The target was a PRD domain-containing protein from Olsenella sp. HMSC062G07.

Target sequence: MLMQPAGRQRAGCERGEMDSLDARLDALQRAGFFDAAGRSGLEAAMLVITEECGISRDDARVASLATHLAAALKRIAGGERVAPLDPSILADVLASPVSADAALIAERVLSAVKMKLPDTEMDYVLVHVSALLIALRADGEKGEQEEGAYCADMAAGLCRAPGALRK

Starting minibinder: SEEEKLKEMEEAIKELKDWIDKGGPNEFASFFLDAIKYFLNVLTDIIDDDDDDDDDDDTTVARLAIAIFRIEVADFKSIL

In silico complex, binder last:
Amino acid sequence: MLMQPAGRQRAGCERGEMDSLDARLDALQRAGFFDAAGRSGLEAAMLVITEECGISRDDARVASLATHLAAALKRIAGGERVAPLDPSILADVLASPVSADAALIAERVLSAVKMKLPDTEMDYVLVHVSALLIALRADGEKGEQEEGAYCADMAAGLCRAPGALRK
Amino acid sequence: SEEEKLKEMEEAIKELKDWIDKGGPNEFASFFLDAIKYFLNVLTDIIDDDDDDDDDDDTTVARLAIAIFRIEVADFKSIL
């Protein structure tokens, strides 16, 4: 089952090239964004996201959050602080119907990172998680509406909902 | 306002592309640019369908996409 998800596997093709999360983390680590401990924390944080949200490690939004966290780790290691999140953006996040779930997941993501992040960085993670959950709920609603199919995951039916594409 | 914000976002992407093309560092910069472009595409898709925007949820999604785009641009600039 797992071998089939995204990616269609057959190929010993170079999935680890430029698109995979592992290749991205390798390049960022070589560039000095984090050391081995930071990478371990990032990998644990991304596991929280993929497990809690049921999405592929290769999802573009996983890559986006991982890249943001890499930037955050670099800022913290260099003694820099990110500017606080715009209060109007935070208000939009808190008004979202996913805000309670997003806060719980964001807290687990931040706990998995092996470095304590300042509160200003925590808000940015909350924005990423909130946007992901909103997109996933939209995909789930489309899947429910088309749920006449039975095993949407395994039939070729990744369903006809273009969930991987439309958010 | 939304058109103005989209234009600003496209200009920011163009500046970042120019910086990369002029020999800015390097193998990781494209990862940030890809994330920035992904969220611009999300926003563009929402705006192109905005005449169907009859729902506050679509407005919220658009606001979050703009927010993430700005965060990603700020991340990229902070590492330059």

Every structure and every change in binding was a computed prediction, not a measurement.

F31Y in the binder was predicted to bind on par with the parent, here the starting design. On binder helix 2, F31 had rested against target R24 and A27, with a backbone hydrogen bond to R24. Y31 kept both neighbours and reached target D19, but lost that bond. The retained aromatic ring probably did much the same job, and the substitution was not kept.

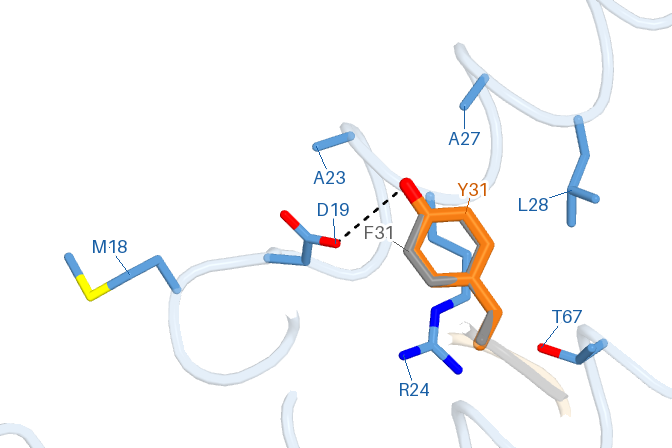
Binder substitution F31Y, with the old side chain in gray, the new one in orange, and target residues including D19, R24 and A27 in blue. These views use one predicted model apiece and draw its polar contacts as dashes; the discussion ignores those that don't recur across predictions.

With A35M, predicted binding came out about equal to the parent's. A35, on binder helix 2, had sat against target S64, whereas the longer methionine only grazed target A60. The binder shifted: its E72 gained packing against target S64, while its F32 left target F33, T67 and A71. The extra bulk seemed to rearrange the interface for no net gain, so the parent stayed.

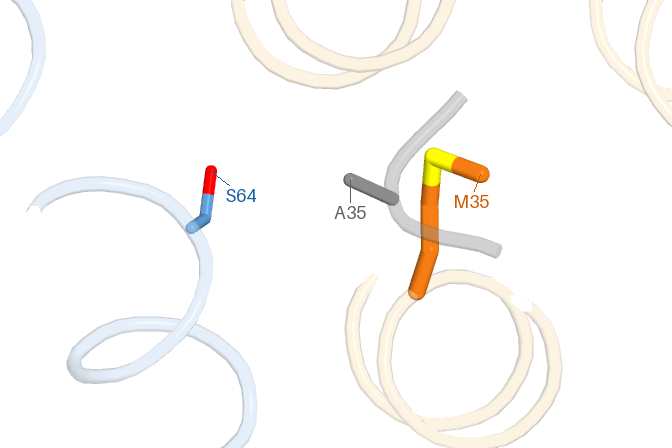
Binder substitution A35M beside target S64.

Judged against the parent, the F31M/D75Q mutant's modelled hold on the target was looser. In the parent, the F31 ring had covered target R24 and A27, while D75 on helix 3 had formed a hydrogen bond to target H68 and a salt bridge with target R75. The mutant could not be placed reliably. Losing the ring, the negative charge or both might have been responsible, and neither substitution was retained.

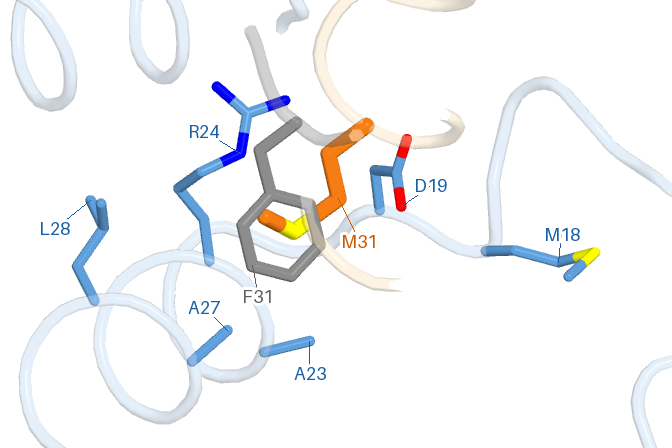
Binder substitution F31M near target R24, A27 and L28.

Introducing D75P gave looser predicted binding than the parent's. Binder D75 had lain against target H68 and A71 and paired with target R75; the mutant's placement was too uncertain to read contacts from. Proline carries no charge and lacks the backbone amide hydrogen that helices rely on, so the cost could have come from lost polar contacts or a distorted helix 3. The aspartate stayed.

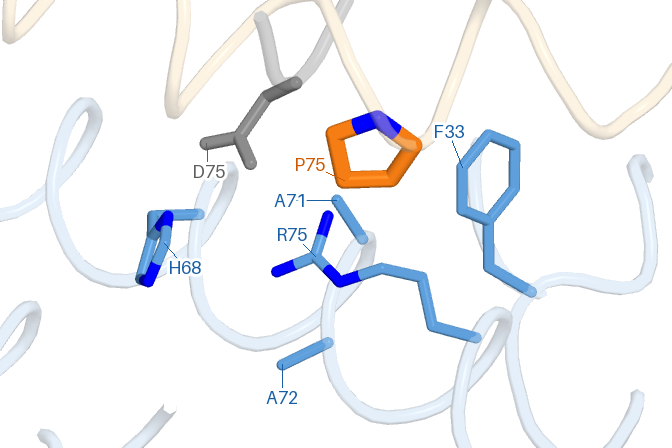
Binder substitution D75P, laid onto the parent's pose, with target H68, A71 and R75.

Versus the parent, E27P/I79L was predicted to bind worse. Binder E27 on helix 2 had made a salt bridge with target R30, and binder I79 on helix 3 had leaned on target F33. No dependable arrangement emerged for the mutant, which was dropped. Proline removed a charge and leucine reshaped a hydrophobic side chain, but their effects could not be separated.

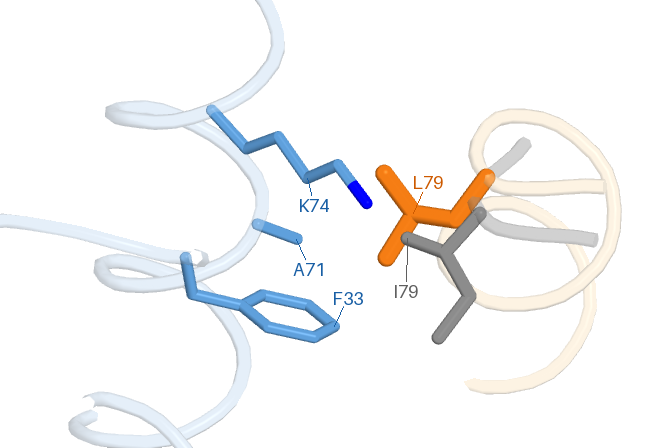
Binder substitution I79L with target F33, A71 and K74.

F31L/D34Y/L64M/D75G was expected to make a far poorer binder than the parent. Besides the F31 ring and the D75 charge, the binder gave up L64, which had nestled against target S130 and A131, and D34, which had only brushed target R24. The new contacts could not be established. Glycine might also have loosened helix 3, but no single substitution could be blamed, and all were discarded.

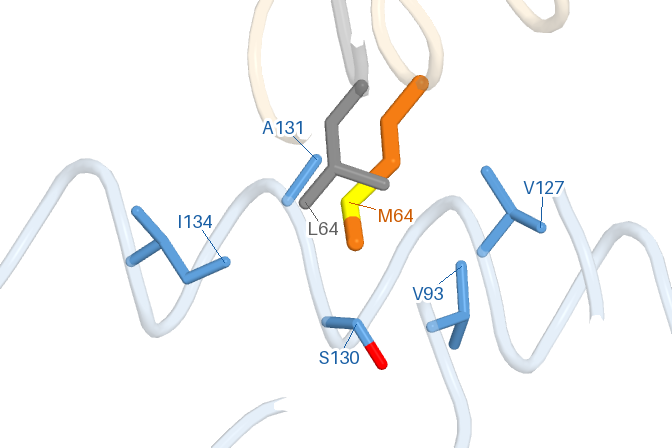
Binder substitution L64M among target V93, V127, S130, A131 and I134.

With F31R, computed binding came out weaker than for the parent. Binder F31 had lain against target R24 and A27, so arginine would have brought a positive charge close to another. Repulsion was plausible, though the mutant's position was too uncertain to confirm it. Together with the tolerated tyrosine, this suggested a preference for an uncharged aromatic ring, and F31 remained.

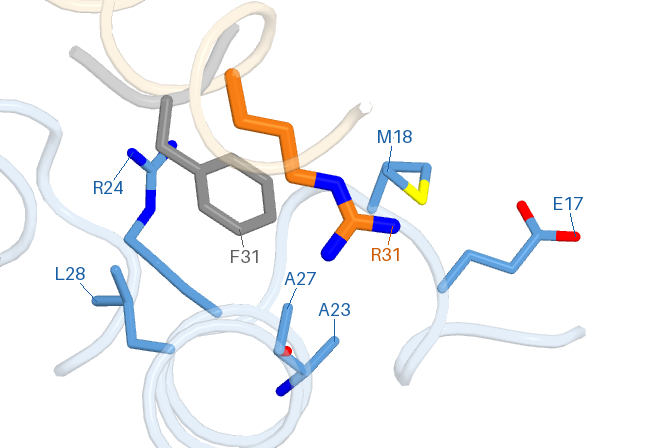
Binder substitution F31R, laid onto the parent's pose, near target R24, A27 and L28.

Judged against the parent, the F39Y/E72F mutant's predicted hold was firmer. On binder helix 2, Y39 touched target S64 much as F39 had. On helix 3, binder E72 had hydrogen-bonded to target S64 and H128; F72 instead packed against both, and against target T67 and H68. Binder S78 also met target R75. A broad ring may have suited these polar but largely neutral residues better than a carboxylate, which is costly to bury, although neither substitution was tested alone. This mutant became the parent.

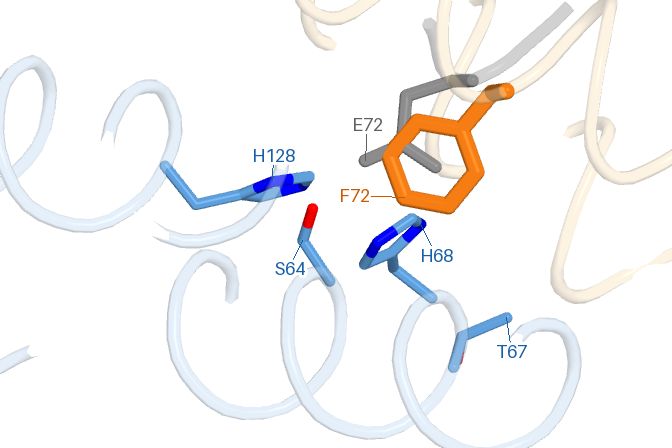
Binder substitution E72F with target S64, T67, H68 and H128.

Introducing E27R/F28M into the new parent loosened modelled binding. Binder E27 had touched target A27 and paired with target R30, whereas R27 found no lasting partner. Binder M28 kept the contacts of F28 with target A31 and F33 and added target A27 and L28, while binder I79 lost target K74. Reversing the charge opposite R30 was a likely cause, but losing the ring could also have mattered. The pair was set aside.

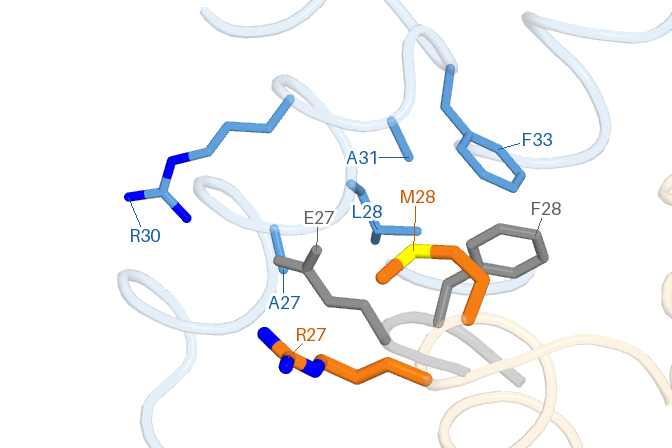
Binder substitutions E27R/F28M with target A27, L28, R30, A31 and F33.

Versus the parent, I71Q was computed to bind better. I71, on binder helix 3, had contacted target H68, Y124 and V127; glutamine kept Y124 and reached target V82 instead of the others. Binder L64 gained packing against target V93 and V127, while binder D75 let go of target H68 and binder S78 lost a hydrogen bond to target R75. Replacing the branched isoleucine may have let the helix settle more closely around L64. The substitution joined F39Y/E72F in the parent.

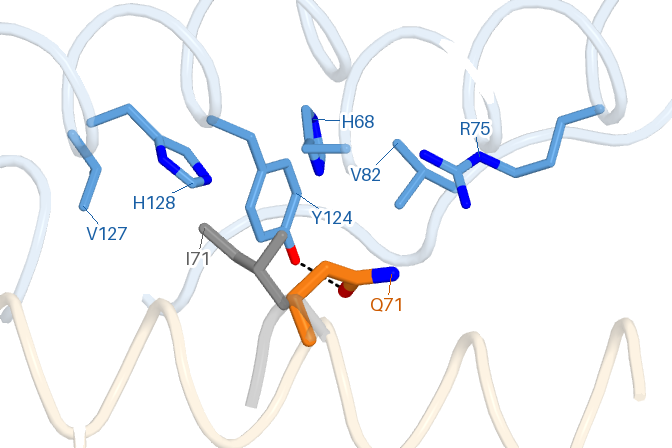
Binder substitution I71Q with target H68, V82, Y124 and V127.

Y39S/L64M was predicted to make a far poorer binder than the parent. Binder Y39 had by then both packed against and hydrogen-bonded to target S64, and the small serine held no stable contact. Binder M64 kept the leucine's target neighbours V93, V127, S130 and A131 and added I134. The contacts therefore pointed toward the missing ring at position 39, without clearing the methionine. Neither substitution went forward.

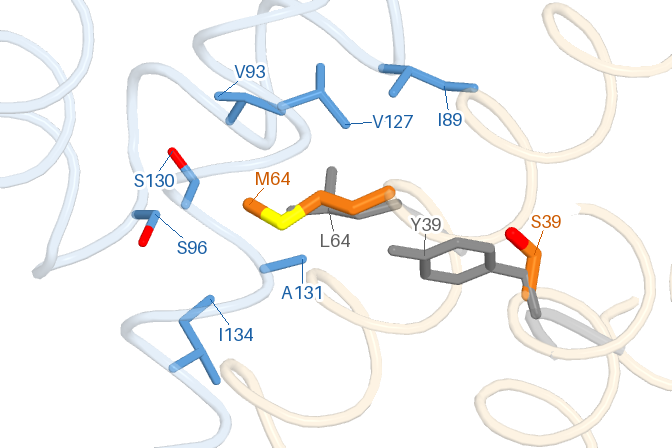
Binder substitutions Y39S/L64M, with target residues including V93, V127, S130, A131 and I134.

With I68Q, predicted binding came out weaker than for the parent. I68, on binder helix 3, had fitted against target V127 and H128. Glutamine stayed on V127 and hydrogen-bonded to H128, while binder Q71 touched target H68 and binder D75 regained its hydrogen bond to that residue. These bonds apparently did not repay the loss of hydrophobic packing and the cost of stripping water from an amide. The isoleucine was kept.

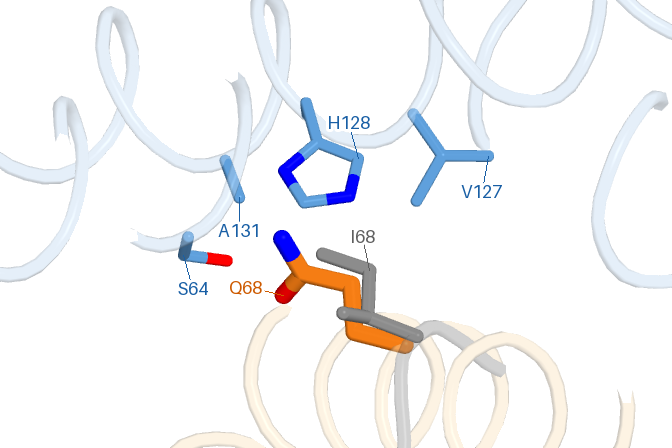
Binder substitution I68Q with target S64, V127, H128 and A131.

Judged against the parent, the F31V/F32V/R63N/S78T mutant's computed hold was far looser. Binder F31 had covered target R24, A27 and L28, and binder F32 had covered target F33, T67 and A71. Binder R63 had made a salt bridge with target D92, a hydrogen bond to target S88 and contact with target I89, whereas binder S78 had merely skimmed target E80. The mutant had no trustworthy placement and was rejected. Shrinking both rings and removing the charge probably withdrew support across the interface, in unknown shares.

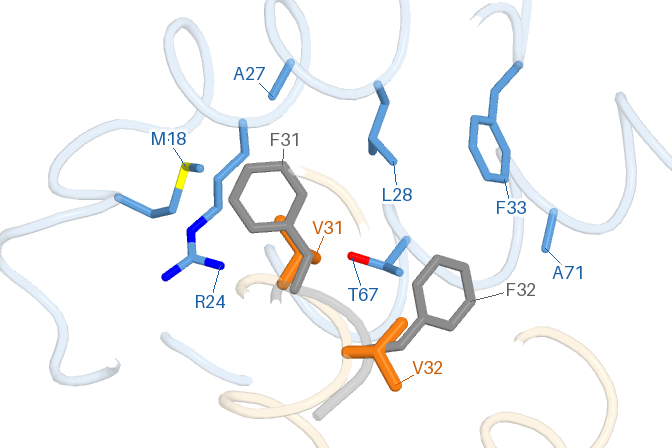
Binder substitutions F31V/F32V with target R24, A27, L28, F33, T67 and A71.

Introducing I13L/A35M/Y39W/D58M gave tighter predicted binding than the parent's. Binder A35 had scarcely reached target S64, but M35 lay against target A63, S64 and T67. Binder W39 preserved the tyrosine's packing and hydrogen bond at S64 and extended to target A131. Binder F31 regained its backbone hydrogen bond to target R24 and lost target L28. Binder positions 13 and 58 had no persistent target contact before or after, so contacts could not explain any part they played. Fuller packing around S64 was a plausible source of the gain. Since A35M alone had been neutral in the starting design, any benefit from it presumably depended on other substitutions. This mutant became the parent.

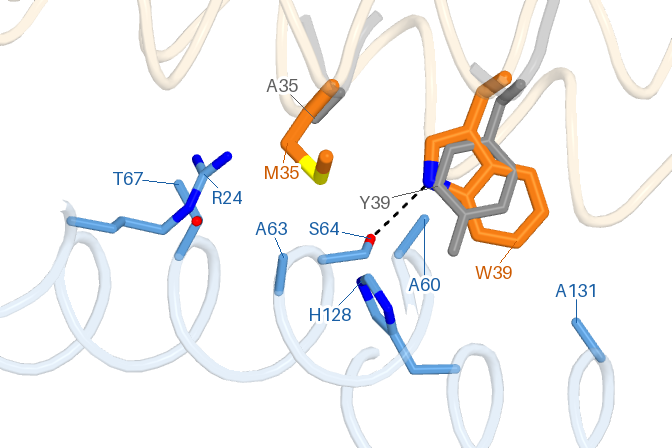
Binder substitutions A35M/Y39W with target A63, S64, T67 and A131.

Versus the parent, Q71H was predicted to bind worse. Binder H71 kept the glutamine's contacts with target V82 and Y124 and added packing and a hydrogen bond to target H68, so the contacts did not readily explain the result. Isoleucine had also touched H68 from this position, hinting that crowding there was unhelpful. The glutamine stayed.

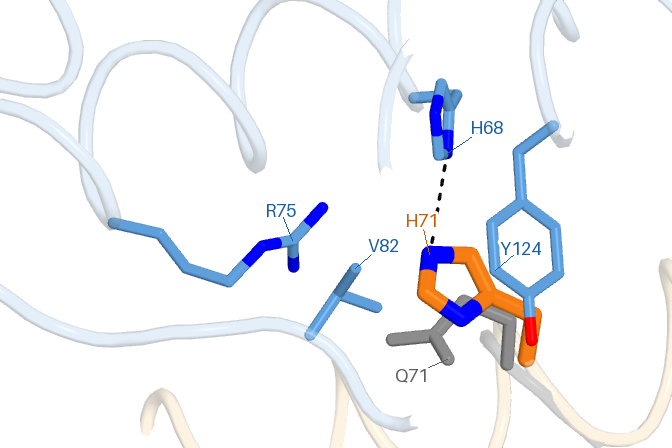
Binder substitution Q71H with target H68, R75, V82 and Y124.

The best design overall carried I13L/A35M/F39W/D58M/I71Q/E72F relative to the start. It was predicted to bind far better than the starting design, with a confidently modelled interface.

Final sequence: SEEEKLKEMEEALKELKDWIDKGGPNEFASFFLDMIKYWLNVLTDIIDDDDDDDDDDMTTVARLAIAIFRQFVADFKSIL

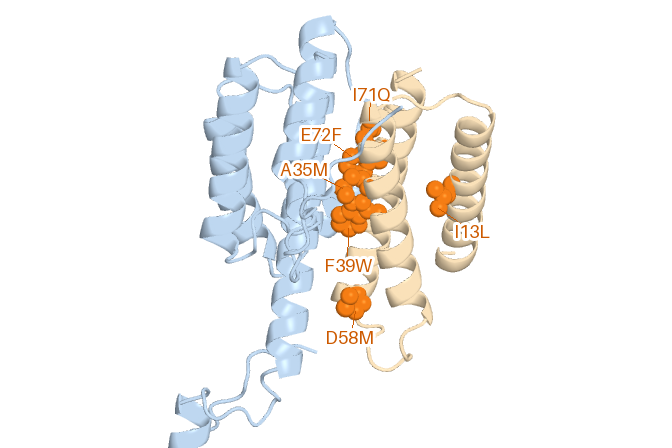
The whole final complex, with the target in pale blue, the binder in pale orange, and side chains that differ from the start as orange spheres.

Taken together, the predictions favored large, uncharged side chains around target S64: in the binder, M35, an aromatic residue at 39 and F72, each adopted alongside other substitutions. Along binder helix 2, they favored an aromatic ring at 31 against target R24 and A27, with F28 and F32 retained beside target F33. On binder helix 3, they favored hydrophobic I68 against target V127 and H128, L64 retained near target V93 and A131, and glutamine over isoleucine or histidine at 71. The best design also kept complementary charges, pairing binder E27, R63 and D75 with target R30, D92 and R75, respectively.

The predictions argued against arginine at binder position 31, glutamine at 68 and proline at 75, and against combinations that shrank the interface rings or removed those salt bridges. Extra hydrogen bonds alone were a poor guide, since both I68Q and Q71H added them and still weakened predicted binding.